Biochemist: The target is a topoisomerase from Nitrososphaerota, possibly just one domain of it, and the binder is a 90-residue minibinder.

Target sequence: MLVSEQEILELKEFIFQLNAIENGVVIVEGKRDSNALRKIGYTGKVLEFHRFTGMINFTDSVAKFERLIILFDRDKKGRTLTGKTIQLLQRRTKVDLTFKRKLRIITKGKIMFIEQLVSYESYLA

Starting binder: QIPRDDTDQESDALIRSALRALGFSPAGAEEYALPILVEAVAAADDGEDEVTEEDAADAGNDDESILRRIYRRLLRQTRRYIRRHGLRPQ

Predicted structure:
């Protein structure tokens, strides 16, 4: 995968900003996604949708957190999860889409699945 | 007015403001803001929310430039939703 120096710089800033959020929880689909975030340098809290017993259990469990940073995949399943999460959690807590949108722009849409972020690990020394 | 961050509450407020500017009542704006937001996020993930010339003019990848592009895209999706569903200001 070709990665420009500018893209590396922007991704480093992305991780720095993500780590600076003290009262936020990152939400991903599964273990490979959370592992990928760890490998590129995320040190905060991450929760995996697939560890919950469905959408209602998930949203009821995470509504207590002050801010949810949604990083589901961009495929059909991830789009469905994103939409339902917004629908069920709006007015219960902050659902933060900023990092999801930044990531698409920074990576130029090359990342469909969050787990693919591991491909950046060697560039982020 | 450009939002400082892109939470669902900030995006919802932006969409409501746009609906109010188009003549929708507060109740009408409340009814349609969430469906519009959900559809806008899905369109962005699907790649239907392509870069425009205005987006290229905001070419920076700093937070403010990104949020301005997000704001502009939400306004485009609001108008698209109104047209697609035949909604009339009430």
């Amino acid at each position: 995968m070709l990665v420009s120096e500018q893209e590396i710089l922007e991704l480093k800033e992305f991780i720095f900003q993500l780590n600076a959020i003290e009262n936020g929880v990152v939400i991903v689909e599964g273990k490979r996604d959370s592992n990928a975030l760890r490998k590129i340098g995320y040190t905060g809290k991450v929760l995996e949708f697939h560890r919950f017993t469905g959408m209602i259990n998930f949203t009821d469990s995470v509504a207590k957190f002050e801010r949810l940073i949604i990083l589901f995949d961009r495929d059909k399943k991830g789009r469905t999860l994103t939409g339902k999460t917004i629908q069920l959690l709006q007015r219960r807590t902050k659902v933060d889409l900023t990092f999801k949108r930044k990531l698409r722009i920074i990576t130029k849409g090359k990342i469909m699945f969050i787990e693919q972020l591991v491909s950046y690990e060697s560039y982020l020394a | 007015q450009i939002p400082r961050d892109d939470t669902d509450q900030e995006s919802d407020a932006l969409i409501r403001s746009a609906l109010r500017a188009l003549g929708f009542s507060p109740a009408g704006a409340e009814e349609y803001a969430l469906p519009i937001l959900v559809e806008a996020v899905a369109a962005a993930d699907d790649g239907e929310d392509e870069v425009t010339e205005e987006d290229a003019a905001d070419a920076g990848n700093d937070d403010e430039s990104i949020l301005r592009r997000i704001y502009r895209r939400l306004l485009r999706q609001t108008r698209r939703y109104i047209r697609r569903h035949g909604l009339r200001p009430q």

Where do they meet?

Structural biologist: On a largely helical target surface, where the basic Arg79, Lys100, Arg101 and Arg104 accompany the hydrophobic Ile86 and Ile105 and a strand around Val95. Every structure and outcome I describe is computed, with none measured by experiment.

Biochemist: The first step is Gly47Trp. How does it affect predicted affinity?

Structural biologist: Affinity decreases. The binder's loop glycine only grazes target Arg104, and the variant cannot be placed reliably, so contacts offer no explanation. The parent sequence, meaning the best so far, stays unchanged.

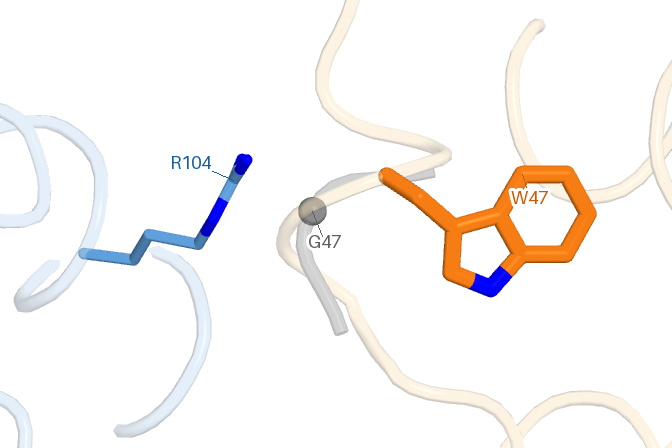
Gly47Trp overlaid on the earlier pose near target Arg104, with the old side chain gray, the new one orange and target residues blue. Each close-up shows one of several predicted models, with close polar atoms joined by dashes; only those that persist from model to model count as bonds in the text.

Biochemist: Is modelled binding stronger or weaker with Asp6Lys/Asp45Leu?

Structural biologist: Weaker. In the parent sequence, loop residue Asp6 forms a salt bridge with target Arg101, and Asp45 in helix 2 pairs with target Lys100. The variant's pose is uncertain. Removing acids that face a basic surface plausibly hurts, but neither mutation can be blamed alone.

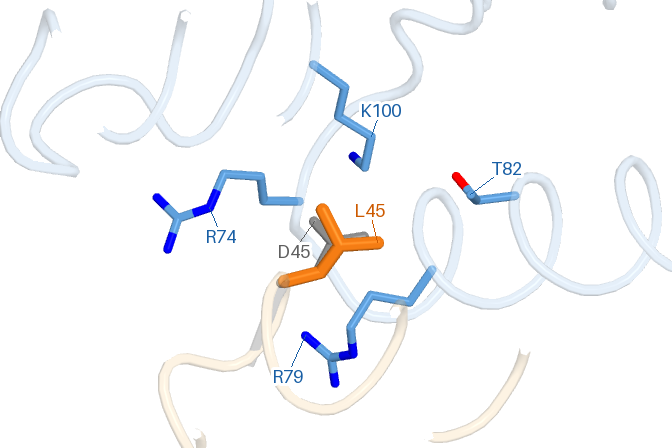
Asp45Leu overlaid on the earlier pose, with target Arg74, Arg79, Thr82 and Lys100.

Biochemist: Is Gln9Tyr/Ala44Gly expected to engage the target more strongly?

Structural biologist: No, about as strongly, so neither is kept. Tyr9 in binder helix 1 gains packing against target Thr98, while position 44 loses its backbone hydrogen bond to target Arg104. The binder shifts, and its gains and losses may cancel.

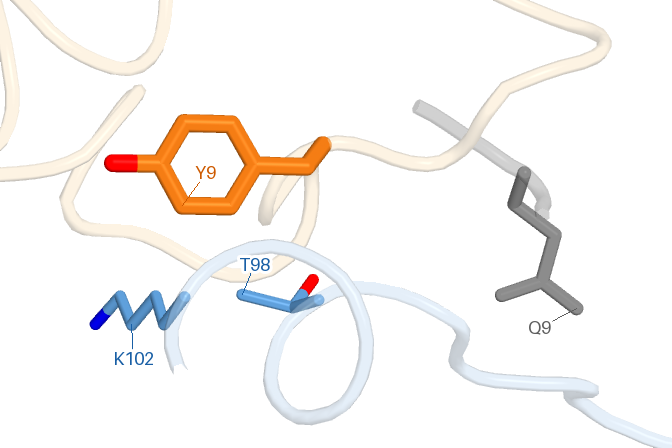
Gln9Tyr with target Thr98 and Lys102, the old binder overlaid on the new pose.

Biochemist: What does Ala44Glu do to computed affinity?

Structural biologist: It increases it, and Glu44 joins the parent sequence. Alanine offers a backbone hydrogen bond to target Arg104, whereas glutamate reaches from helix 2 to form a salt bridge with target Arg101. That reach probably helps, though binder Asp12 also gains a salt bridge with target Arg91.

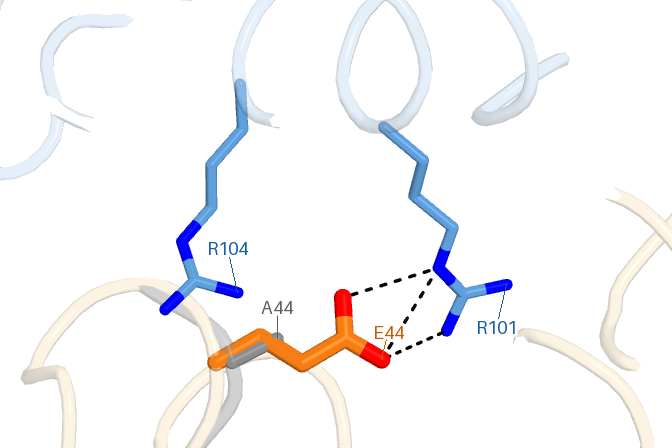
Ala44Glu with target Arg101 and Arg104.

Biochemist: Stronger or weaker predicted binding for Gln9Leu?

Structural biologist: Neither; about equal. Glutamine and leucine alike only brush target Thr98, so the added hydrophobic surface seems to find little to cover. Gln9 stays.

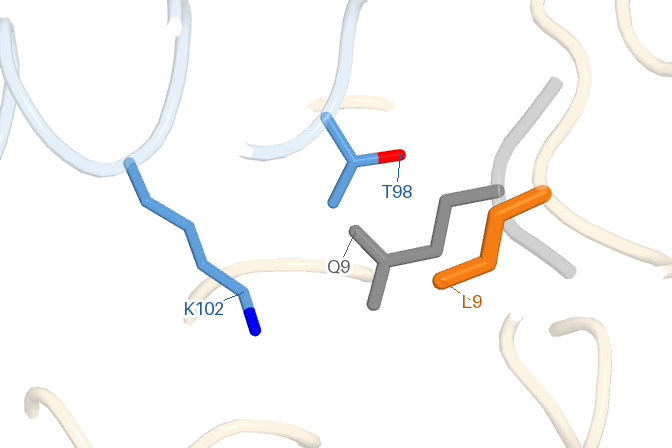
Gln9Leu with target Thr98 and Lys102.

Biochemist: Will Asp46Ala tighten binding in the model?

Structural biologist: Yes, and it is carried forward. This helix 2 position gives up its salt bridge with target Arg79 but still rests against that residue, and binder Asp8 regains packing with target Val95. Perhaps the charge pair is worth less than alanine's preference for a helix.

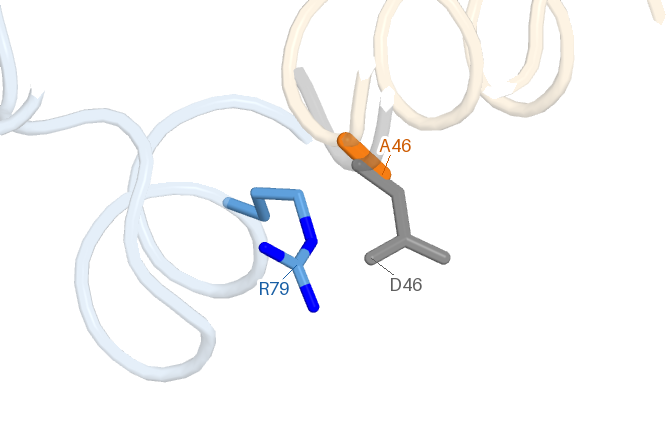
Asp46Ala with target Arg79.

Biochemist: How does predicted affinity respond to Asp45Ser?

Structural biologist: It falls, so Asp45 remains. Serine preserves the backbone hydrogen bond to target Arg74 and the packing with target Arg79. However, it no longer packs against Arg74, and the salt bridge to target Lys100 becomes a hydrogen bond. In this parent sequence, that exchange appears costly.

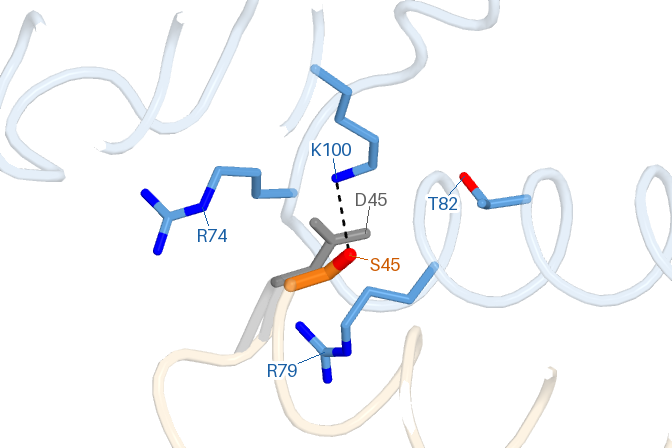
Asp45Ser with target Arg74, Arg79, Thr82 and Lys100.

Biochemist: Which word fits the computed binding of Glu44Asp, stronger or weaker?

Structural biologist: Weaker, and Glu44 stays. The shorter acid pairs with target Arg104, giving up the salt bridge and packing with target Arg101. Since the charge is unchanged, I infer that reach matters, though aspartate also suits helices less well.

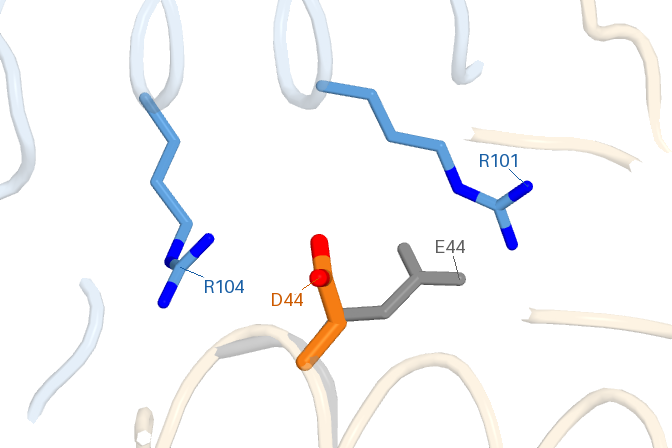
Glu44Asp with target Arg101 and Arg104.

Biochemist: Should we expect a firmer hold from Asp8Ala?

Structural biologist: Yes, a firmer one is predicted, and Ala8 is kept. In binder helix 1, aspartate lies against target Val95 and Leu97. Alanine contacts target Ile86 and Val95, with a backbone-to-backbone hydrogen bond to the latter. Binder Asp6 also gains backbone pairing with target Leu97 and Thr98. A small nonpolar group probably fits this hydrophobic patch better than a charge does.

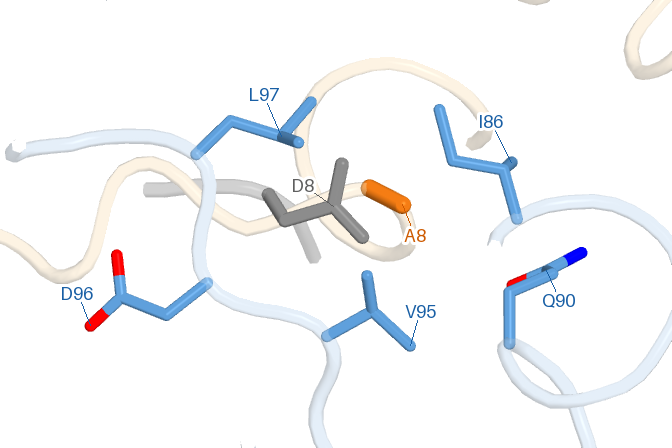
Asp8Ala with target Ile86, Gln90, Val95, Asp96 and Leu97.

Biochemist: Evaluate the effect of Ser11Trp/Asn61Gln on modelled affinity.

Structural biologist: It decreases, so both are dropped. Binder Ser11 in helix 1 hydrogen-bonds to target Arg101, and loop residue Asn61 to target Glu10. Tryptophan hardly meets its partner, and glutamine makes no lasting contact. Binder helix 4 also loses contacts with target Lys102 and Ile105. Either mutation could be responsible.

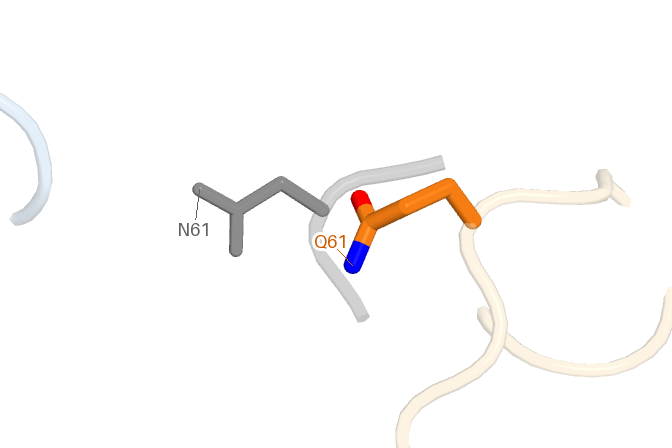
Asn61Gln, the old binder overlaid on the new pose, with no target residue close enough to draw.

Biochemist: Does Asp5Leu/Asp12Asn come out stronger or weaker in the predictions?

Structural biologist: Stronger, and both enter the parent sequence. Binder Asp5, in a loop, forms salt bridges with target Arg67 and Lys94 but sits near the like-charged target Asp96. Leucine sheds all of these and just skims target Arg101. Position 12 in helix 1 only grazes target Gln90 either way, and binder Asp6 loses its salt bridge to Arg101. Relief of repulsion may contribute, but the contacts give no clear explanation, and the credit cannot be divided.

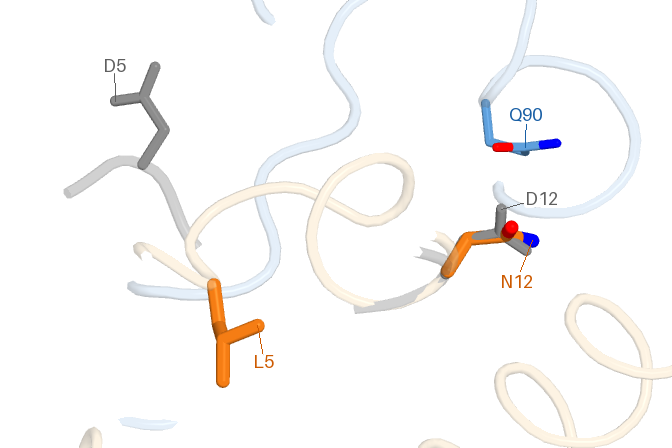
Asp5Leu/Asp12Asn with target Gln90, the old binder overlaid on the new pose.

Biochemist: Will Glu44Trp give stronger predicted engagement?

Structural biologist: No, about the same, so Glu44 is retained. Tryptophan trades the salt bridge for packing against target Arg101, Arg104 and Ile105, keeping the backbone hydrogen bond to Arg104. Broad contact from a large ring can apparently stand in for charge pairing.

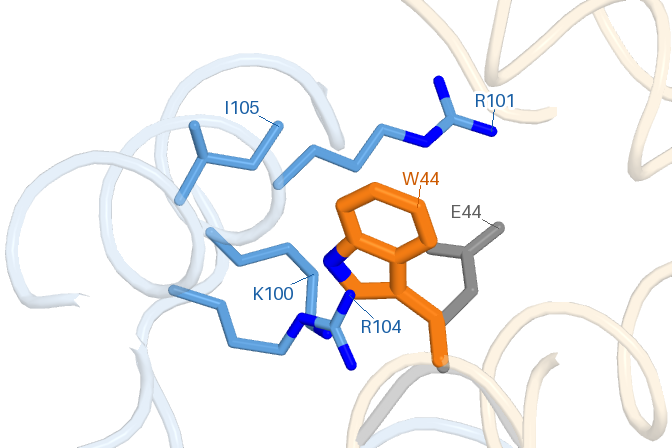
Glu44Trp with target Lys100, Arg101, Arg104 and Ile105.

Biochemist: What happens to computed affinity with Asp6Ser/Leu37Phe?

Structural biologist: It drops, and the pair is set aside. Binder Ser6 keeps backbone pairing with target Leu97 but loses aspartate's hydrogen bonding to target Thr98. In helix 2, Leu37 scarcely reaches target Ile86, whereas phenylalanine presses against it and Leu97, and binder Ala8 loses its Ile86 contact. Lost bonding or crowding might explain the drop.

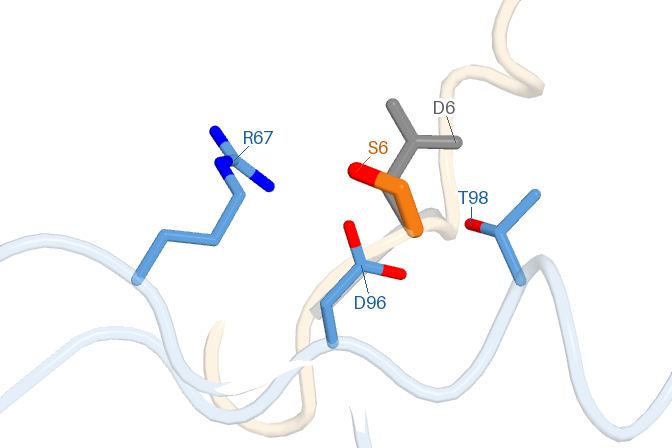
Asp6Ser with target Arg67, Asp96 and Thr98.

Biochemist: And Glu44Pro: stronger or weaker in the model?

Structural biologist: Far weaker, so it is not kept. Proline contacts target Arg79, losing the salt bridge to target Arg101 and the backbone hydrogen bond to target Arg104. Neighbouring binder Asp45 also loses contacts with target Arg74 and Arg79. Proline lacks a backbone amide hydrogen and probably distorts helix 2.

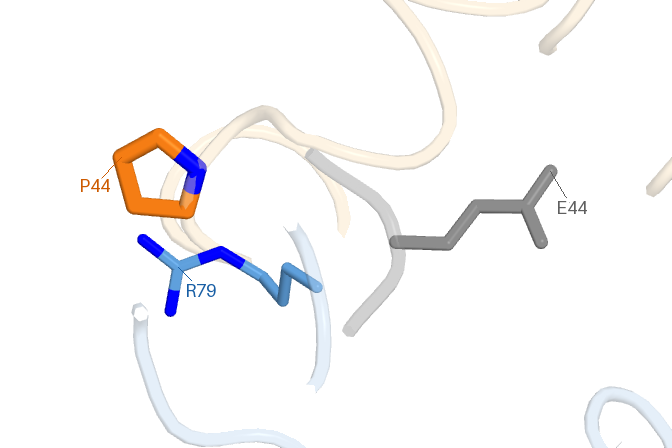
Glu44Pro with target Arg79, the old binder overlaid on the new pose.

Biochemist: Is Asp6Ala/Asp49Leu predicted to bind more strongly?

Structural biologist: No, less strongly, and the parent sequence stands. Binder Ala6 maintains backbone bonding with target Leu97 and Thr98 but cannot make the side-chain hydrogen bond to Thr98. Leucine at loop position 49 forfeits a salt bridge with target Arg104. This step does not separate those losses.

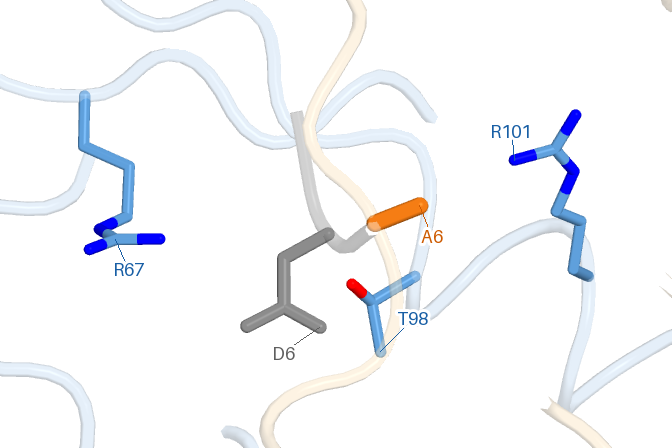
Asp6Ala with target Arg67, Thr98 and Arg101.

Biochemist: How does Asp45Ser affect predicted affinity in the current parent sequence?

Structural biologist: It has no discernible effect, and Asp45 stays. As before, a hydrogen bond replaces the salt bridge to target Lys100. This time binder Leu5 also gains a backbone hydrogen bond to target Arg101. The cost of serine seems to depend on the rest of the interface.

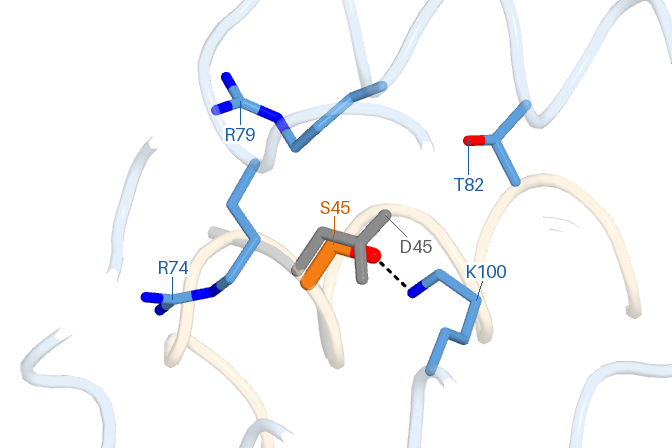
Asp45Ser with target Arg74, Arg79, Thr82 and Lys100.

Biochemist: Is computed binding stronger or weaker for Asp49Glu/Leu67Asn?

Structural biologist: Stronger, and both are adopted. Either acid at binder position 49 pairs with target Arg104, while binder position 67, in helix 4, has no persistent target contact before or after. The contacts do not explain the gain or show which mutation supplies it.

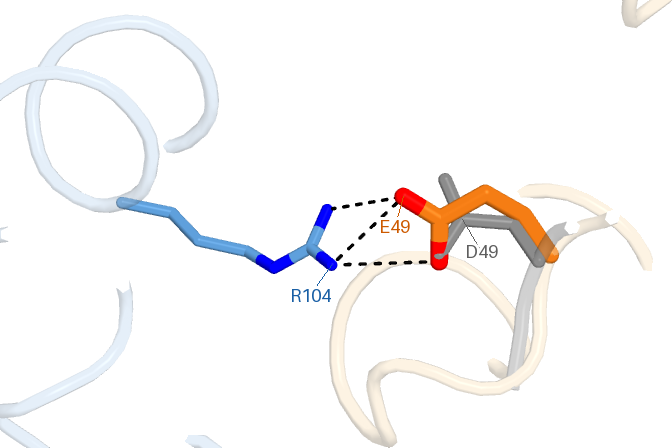
Asp49Glu with target Arg104.

Biochemist: Which design ranks best overall?

Structural biologist: The one carrying Asp5Leu/Asp8Ala/Asp12Asn/Ala44Glu/Asp46Ala/Asp49Glu/Leu67Asn. It is predicted to bind far better than the start, with a confidently modelled interface.

Its sequence: QIPRLDTAQESNALIRSALRALGFSPAGAEEYALPILVEAVAAEDAGEEEVTEEDAADAGNDDESINRRIYRRLLRQTRRYIRRHGLRPQ

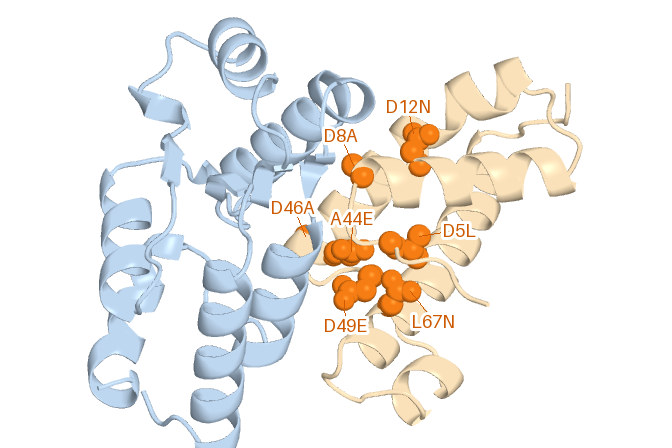
The whole final complex, with the target pale blue, the binder pale orange and side chains that differ from the start as orange spheres.

Biochemist: So what does this target want from a binder?

Structural biologist: The predictions favor a nonpolar centre with well-placed acids around it. Binder Leu34, Val38 and Val41 cover the target helix around Ile86 and Gln87, although no step varies them. Alanine is preferred to aspartate at binder position 8, where the backbone pairs with target Val95, and at 46, against target Arg79.

At binder position 44, they favor a side chain that reaches target Arg101, either glutamate or tryptophan. Aspartate at 45 is the safer partner for target Lys100, with serine tolerated in only one background. The best design also pairs its Glu49 with target Arg104 and its Glu30 with target Arg91, while its Asp63, Ile66 and Ile70 meet target Lys102, Ile105 and Arg101.

In the binder, the predictions argue against proline at 44 above all, and also against aspartate there and tryptophan at 47. They support keeping Asp6, Ser11, Asn61 and an acid at 49, though that evidence comes only from paired mutations. Even on this basic surface, they favor an acid only where its reach and surroundings suit it.